Interviewer: The target is small ribosomal subunit protein bS16 from Candidatus Roizmanbacteria: MATTLRLFKIGKKGYHTFKIVAVDRRYKADGDYIEALGAYNPNVDPVAFELKKERFEYWTNKGAIISEGLGKLLKNKDIKKKL

The starting antibody Fv, numbered sequentially along each chain, is: VH: EVQLQESGPSLVKPSQTLSLTCSVTGDSIDVDFWNWIRKFPGNKLEYMGYIIIFGFTAYNPSLESRISITRDTSKNQYYLQLNSVTTEDTATYFCARITSYRRSIYWGQGTTLTVSS VL: QAVVTQESALTTSPGETVTLTCRSSTGAVTTSNYANWVQEKPDHLFTGLIGGTSNRLPGVPARFSGSLIGDKAALTITGAQTEDEAIYFCALRYSKYWVFGGGTKLTVL

Structure prediction before any mutation:
Amino acid sequence: MATTLRLFKIGKKGYHTFKIVAVDRRYKADGDYIEALGAYNPNVDPVAFELKKERFEYWTNKGAIISEGLGKLLKNKDIKKKL
Amino acid sequence: EVQLQESGPSLVKPSQTLSLTCSVTGDSIDVDFWNWIRKFPGNKLEYMGYIIIFGFTAYNPSLESRISITRDTSKNQYYLQLNSVTTEDTATYFCARITSYRRSIYWGQGTTLTVSS
Amino acid sequence: QAVVTQESALTTSPGETVTLTCRSSTGAVTTSNYANWVQEKPDHLFTGLIGGTSNRLPGVPARFSGSLIGDKAALTITGAQTEDEAIYFCALRYSKYWVFGGGTKLTVL
């Protein structure tokens, strides 16, 4: 079973927020996911960011892939400060 | 371009603790998997374990009682400690970056460590 | 404990196509094993070639390709060159750790 940790976009054009989710690669891309691990709202100042670190560890220990989008977010200096 | 360089002693006595450093340039040691791999005489490779973001680790079950992997993000380094070594721990030790998305292995230069009296 | 098995040695000639294989003791190799191929040249020079079954690493010549063939992972060298003489290891991921094959010595004559 291949699981990916990724950003799941929510909202309308011009105002997007994100869930951080674990999803099985076999699921359709249309919103099915296993677990929500957090949230990211880039539309507010300071940006809102939450991550359940213990659930992140659980999935990485299971061999989950971290998507490129989530990986870039986690490397962002402003996001690192909130972690 | 990410580069990994191992450093540490080349000789350790039995029963002591082996300690190695991996210095990383070209990227931060946070999101990807930061690993230790060793090659024994006779061309056998053994995966040892990793450290990732937040300091989470995982180890090969065969080493779990003796191994510790730690990091210092301010120095962009991560470390291997292997306790209670024997001559069977003589090997070339590699640090390695395994990318979180594509699972591609990028190898360091390797450092040979001998366990001998 | 999983065991990863490779041919011990293969011989080919410049310009020929050669395929190296990587078998898992636990069953068929799938994309969930994220097969990697690494080349070892003299003086312990390790260079990654393929990750995630088929993804060529940056700078790796196009003659190297990775795939699944039957129950095995495979590295194919299309149009082998004399500089491709090396030892090739495969690695398969099992949950949170990796298991390496014993390596294939490729001779190009």

Designer: All structures here are predicted, and every verdict on binding is computed from them rather than measured.

Interviewer: The first step is heavy A58F, in CDR-H2, where the alanine only grazes target Asn61. What happens?

Designer: A large predicted loss, with no reliable binding pose. There is probably no room for a ring so close to Asn61.

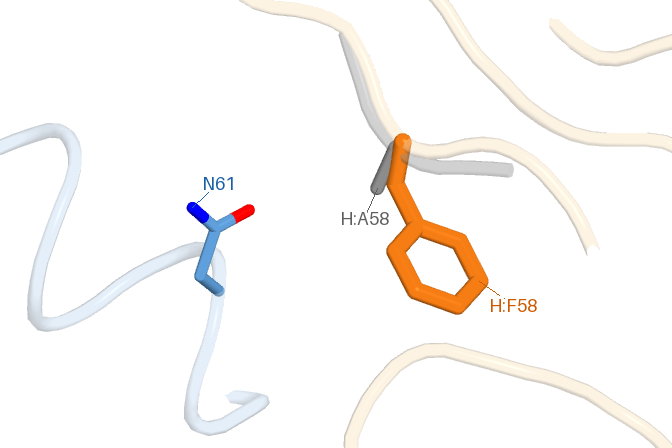
Heavy A58F is overlaid on the earlier pose near target Asn61, with the old side chain gray, the new one orange and the target blue. Only one of the repeated predictions is pictured each time, with dashes for its possible hydrogen bonds; the text counts only contacts that most of the models share.

Interviewer: Next comes heavy F33Y/I105M with light S32E. Phe33 brushes target Thr60, Ile105 has no steady contact, and Ser32 brushes target Ala2 and Arg25.

Designer: The calculation favors this, and it becomes the reference. Light Glu32 packs on target Met1 and hydrogen-bonds to the Ala2 backbone. Heavy Tyr33 lightly touches target Thr60 and Ala64, while Met105 stays uninvolved. Light Tyr34 and Arg93 gain bonds to the target's backbone too. No single mutation can take the credit.

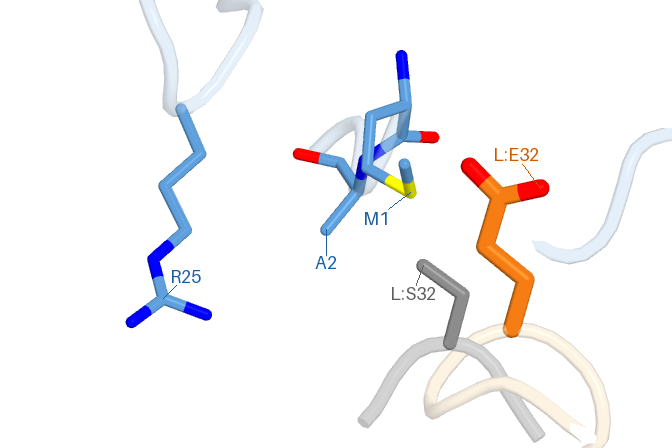
Light S32E is shown with target Met1, Ala2 and Arg25.

Interviewer: Light Arg93, in CDR-L3, now hydrogen-bonds to the backbone of target Thr60. What about R93I?

Designer: It is predicted to be neutral, so the reference stands. Isoleucine makes no steady contact. Heavy Tyr50 and light Tyr34 lose hydrogen bonds, but heavy Tyr33 and light Lys96 gain others, which may compensate.

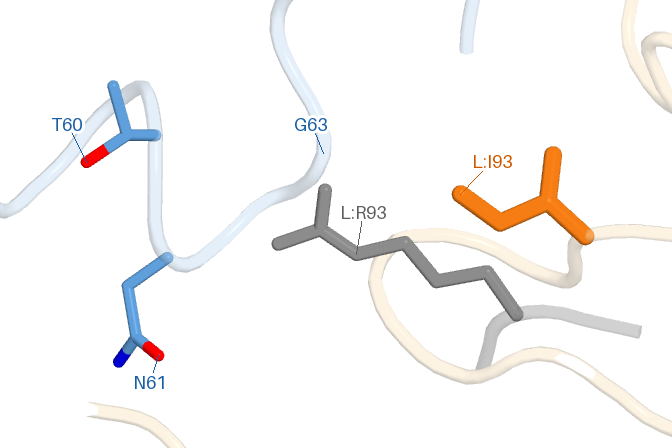
Light R93I is shown with target Thr60, Asn61 and Gly63.

Interviewer: And light R93F, in place of that same bonding arginine?

Designer: Again no real predicted change, and arginine stays. The ring packs on target Gly63, while heavy Ser100 loses its backbone bond to target Ile66. The arginine's hydrogen bond appears dispensable.

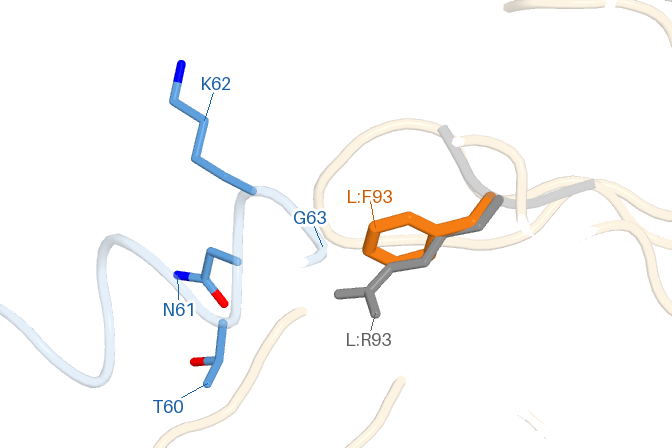
Light R93F is shown beside target Thr60 through Gly63.

Interviewer: Heavy Phe56, in CDR-H2, packs on Lys53 and Glu57 of a target helix. What does F56Y do?

Designer: It is expected to hurt badly. Tyrosine keeps that packing and adds a hydrogen bond to the Lys53 backbone, while light Lys96 loses its backbone bond to target Asn61. Accommodating the hydroxyl may shift the binder, but the contacts hardly explain so large a drop.

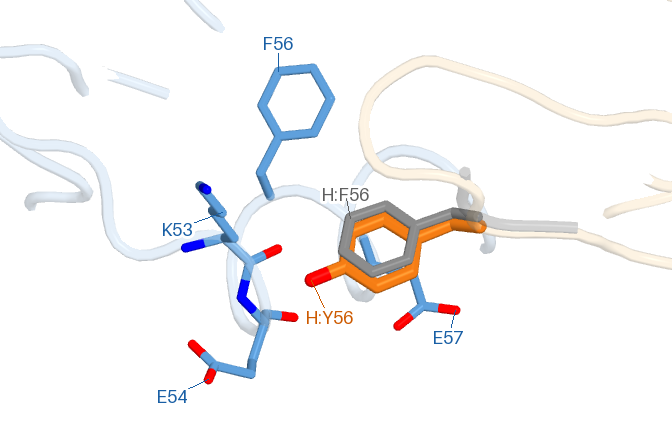
Heavy F56Y is shown with target Lys53, Glu54, Phe56 and Glu57.

Interviewer: What if heavy F56D replaces the ring lying against target Lys53 and Glu57?

Designer: The calculation strongly disfavors it and finds no dependable pose. Aspartate gives up the ring's packing and puts a negative charge near Glu57. Together with tyrosine, this suggests the site wants a nonpolar side chain despite its charged neighbors.

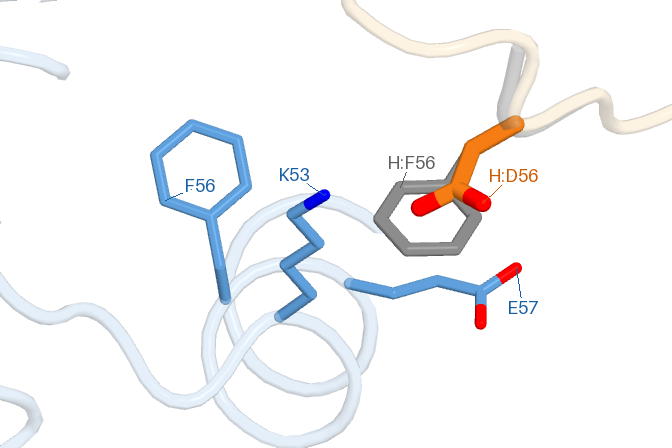
Heavy F56D is overlaid on the earlier pose with target Lys53, Phe56 and Glu57.

Interviewer: Now heavy F54L with light S95N/K96E. Phe54 sits against target Leu51, Lys53, Phe56 and Leu83. Ser95 and Lys96 both bond to the backbone of target Asn61, and Lys96 also packs on it.

Designer: That is a large predicted loss, and the pose becomes uncertain. Leucine may underfill the hydrophobic patch, or the charge reversal may disturb CDR-L3. This step cannot separate the causes.

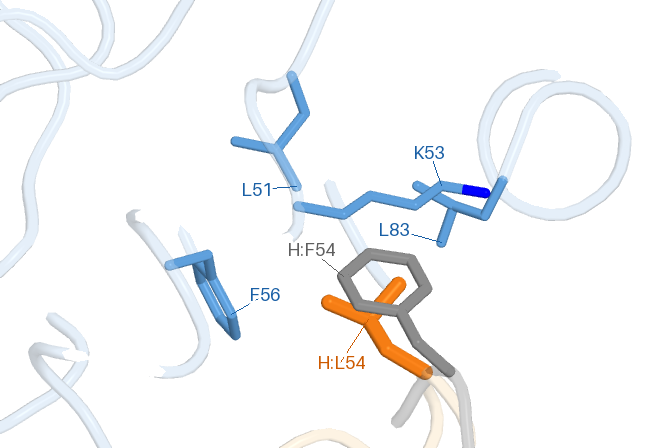
Heavy F54L is shown with target Leu51, Lys53, Phe56 and Leu83.

Interviewer: Heavy Ile53 packs on target Phe56. How does I53L fare?

Designer: It brings a predicted gain and becomes the reference. Leucine keeps that contact and also reaches target Leu74 and Leu83. Branching farther from the backbone seems to fit this hydrophobic patch better. Nearby, heavy Ile52 now packs on target Phe56, and heavy Ser28 bonds to target Lys80.

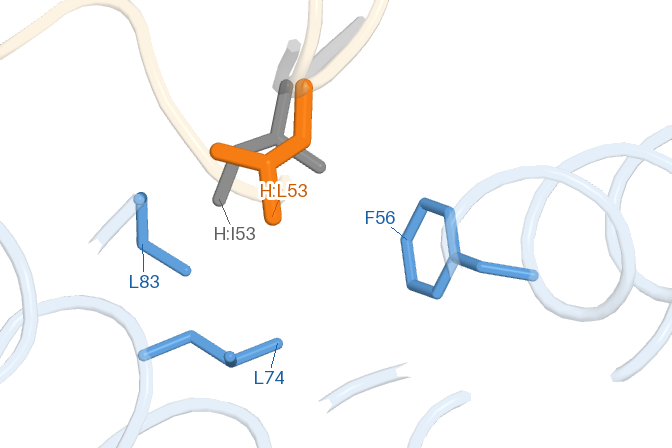
Heavy I53L is shown with target Phe56, Leu74 and Leu83.

Interviewer: Take heavy Y101V with light E32W/Y34S. Tyr101 packs on target Ile65, Ser67 and Glu68. Glu32 bonds to and packs on target Met1 and Ala2, while Tyr34 bonds to target Gly63 and covers it and Ile65.

Designer: The set is predicted to be strongly deleterious. Val101 keeps only Glu68, Trp32 keeps only Met1, and Ser34 has no lasting contact. Heavy Ser100 also loses its bond to target Ile66. Stripping both rings from Ile65 is a plausible cause, though the tryptophan could contribute.

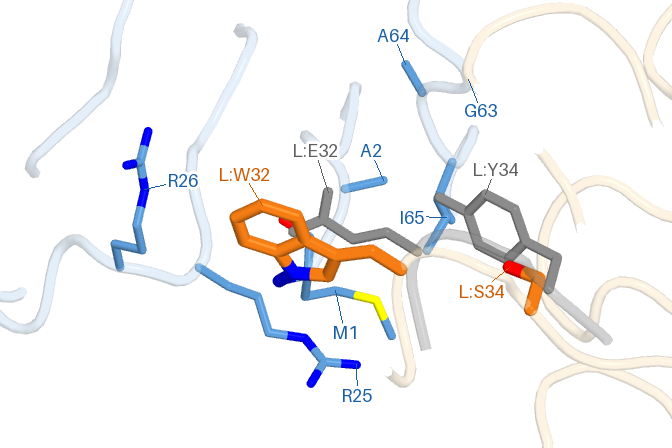
Light E32W/Y34S is shown with target Met1, Ala2, Arg25 and Gly63 through Ile65.

Interviewer: Heavy Arg103, in CDR-H3, bonds to the backbone of target Gly63 and Ala64 and packs on Ile65. What about R103Q?

Designer: It is expected to help, and we carry it forward. Glutamine keeps only the Ile65 packing, but heavy Tyr33 now bonds to Ala64 and light Arg93 to Gly63. Light Glu32 trades its backbone bonds for a salt bridge with target Arg25, and heavy Tyr50 loses its bond to target Asn61. Neighbors seem able to take over the arginine's role, and less positive charge may suit this lysine-rich target.

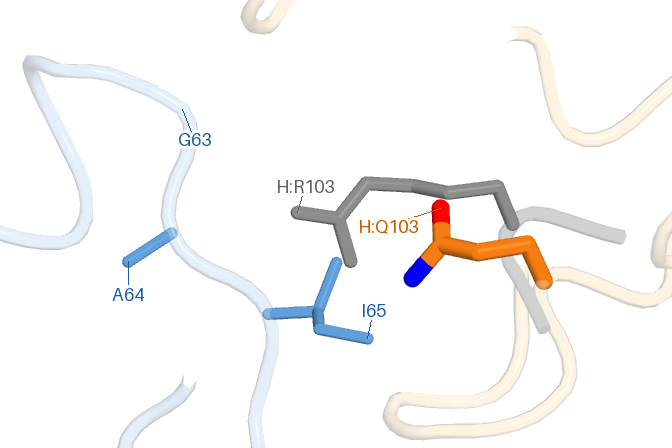
Heavy R103Q is shown with target Gly63, Ala64 and Ile65.

Interviewer: Heavy Ile98, also in CDR-H3, has no steady contact. Does I98L matter?

Designer: The prediction is essentially unchanged, so it is not kept here. Leucine does not engage the target either. Elsewhere, gains and losses seem to cancel: heavy Tyr33 switches from target Ala64 to Thr60, Tyr50 regains Asn61, and heavy Asp32 loses a salt bridge to target Lys75.

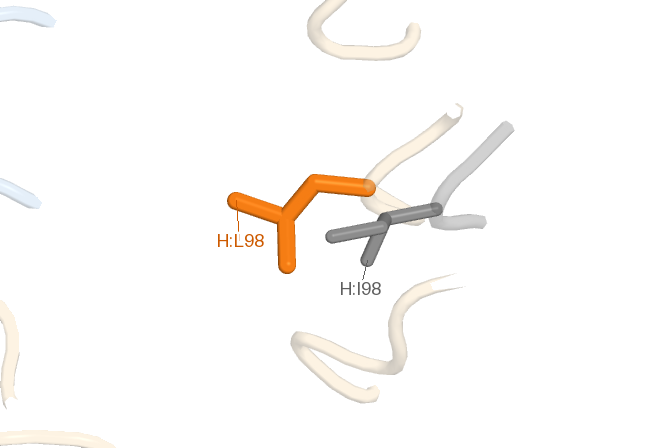
Heavy I98L is shown, with no target residue close enough to draw.

Interviewer: Then heavy Y50I/Y101F with light R93N. Tyr50 grazes target Thr60, Tyr101 packs on target Ile66, Ser67 and Glu68, and Arg93 bonds to the backbone of target Gly63.

Designer: These are heavily disfavored by the calculation. Phe101 still packs, on Ile65, Ser67 and Glu68, but Ile50 and Asn93 make no steady contact. Light Ser95 and Lys96 lose their backbone bonds, and light Glu32 its salt bridge. Earlier tolerance at light position 93 casts some suspicion on the heavy mutations, but none is isolated.

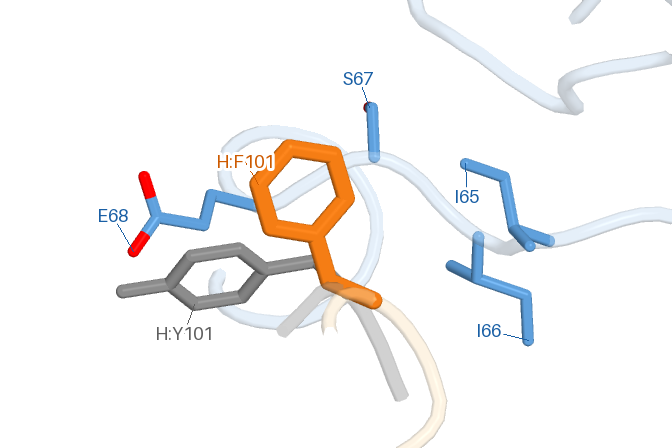
Heavy Y101F is shown beside target Ile65 through Glu68.

Interviewer: What about heavy I98L/T99P? Neither original residue holds a contact with the target.

Designer: The pair is predicted to be beneficial and becomes the reference. Neither new residue engages the target, but heavy Tyr33 and Tyr50 gain bonds to the backbone of target Thr60. Some contacts go, including heavy Leu53 with target Leu83 and heavy Ser28 with Lys80. Since I98L alone is neutral, proline probably matters, perhaps by stiffening CDR-H3, though it may need the leucine beside it.

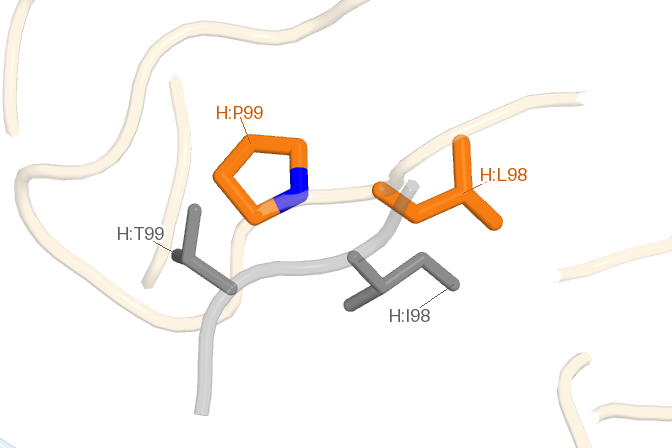
Heavy I98L/T99P is shown with the old binder overlaid on the new pose and no target residue close enough to draw.

Interviewer: Light Glu32 currently packs on target Met1 and bonds to its backbone. And with E32L?

Designer: No appreciable predicted difference, so glutamate remains. Leucine keeps the packing without the bond, and light Tyr34 loses a bond to target Thr3. A negative charge does not seem essential here.

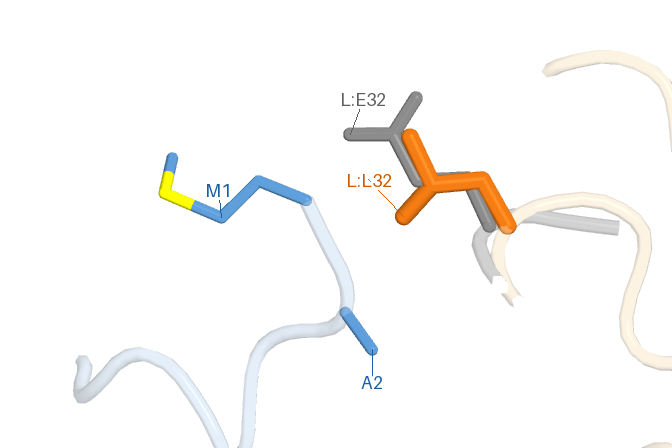
Light E32L is shown with target Met1 and Ala2.

Interviewer: Heavy Leu53 rests on target Phe56 and Leu74. What does L53R give?

Designer: A steep predicted loss, without a trustworthy pose. Arginine would push a charge into a hydrophobic patch, near target Lys80. That fits a position where isoleucine serves and leucine does better.

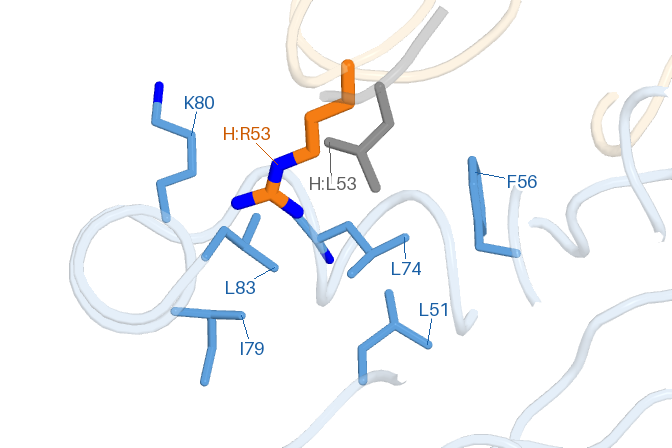
Heavy L53R is overlaid on the earlier pose with target Leu51, Phe56, Leu74, Lys80 and Leu83.

Interviewer: Light Ser95 bonds to the backbone of target Asn61. How about S95Q?

Designer: It comes out neutral in the calculation and is not adopted. Glutamine only skims target Asn61, Lys62 and Gly63, so the serine's bond probably contributes little.

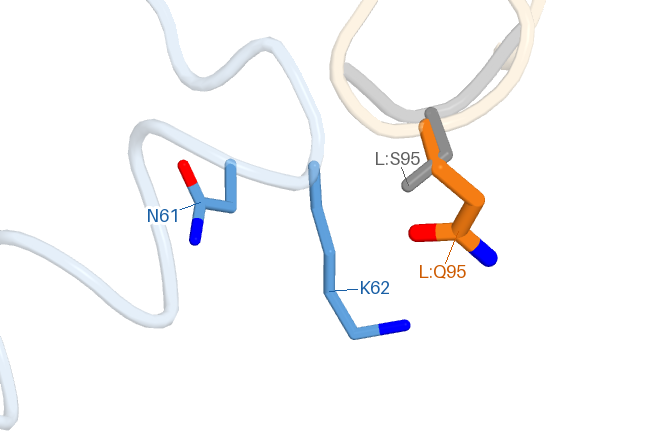
Light S95Q is shown with target Asn61 and Lys62.

Interviewer: Heavy Tyr33 packs on target Thr60 and bonds to the backbone there and at Ala64. What happens with Y33I?

Designer: It is expected to hurt severely, and no convincing pose emerges. Isoleucine has neither the ring's reach nor its hydroxyl. The starting design manages with phenylalanine, so losing the ring may matter as much as losing the bonds.

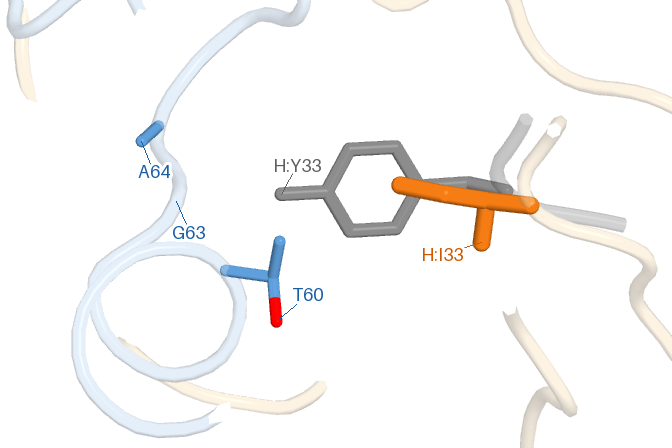
Heavy Y33I is shown with target Thr60, Gly63 and Ala64.

Interviewer: Which design is best overall?

Designer: The one carrying heavy F33Y/I53L/I98L/T99P/R103Q/I105M and light S32E. It shows a large predicted gain over the start, with a confidently modelled interface.

Its sequence is: VH: EVQLQESGPSLVKPSQTLSLTCSVTGDSIDVDYWNWIRKFPGNKLEYMGYIILFGFTAYNPSLESRISITRDTSKNQYYLQLNSVTTEDTATYFCARLPSYRQSMYWGQGTTLTVSS VL: QAVVTQESALTTSPGETVTLTCRSSTGAVTTENYANWVQEKPDHLFTGLIGGTSNRLPGVPARFSGSLIGDKAALTITGAQTEDEAIYFCALRYSKYWVFGGGTKLTVL

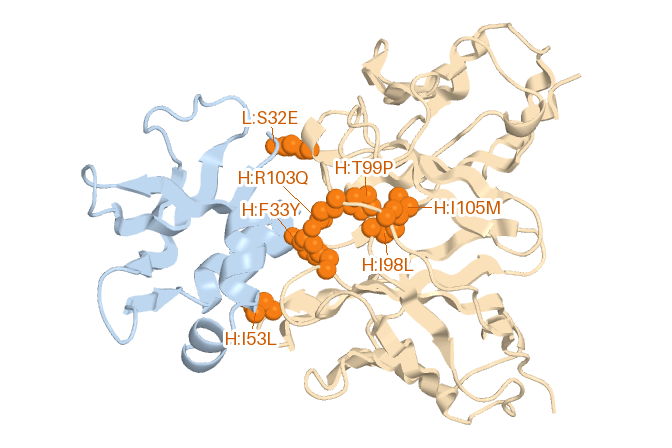
The final complex has the target in pale blue, the binder in pale orange and the mutated side chains as orange spheres.

Interviewer: What does this target want from a binder?

Designer: The predictions favor nonpolar CDR-H2 side chains against the patch around target Phe56, Leu51, Leu74 and Leu83: leucine at heavy 53 and phenylalanine at heavy 56, alongside Ile52 and Phe54. They also favor tyrosine at heavy 33, reaching the backbone of target Thr60 and Ala64, and a small residue at heavy 58. In CDR-H3, they prefer glutamine to arginine at 103, and the Leu98 and Pro99 pair.

The model also places heavy Tyr101 and light Tyr34 on target Ile65, and heavy Asp27, Asp30 and Asp32 in salt bridges with target Lys75 and Lys80, though no step tests these individually. Light positions 32, 93 and 95 each tolerate some substitution.

The predictions warn against charge at heavy 53, a hydroxyl or acid at heavy 56, bulk at heavy 58, and removing the ring at heavy 33. Fitting the hydrophobic surface appears to matter more than adding hydrogen bonds.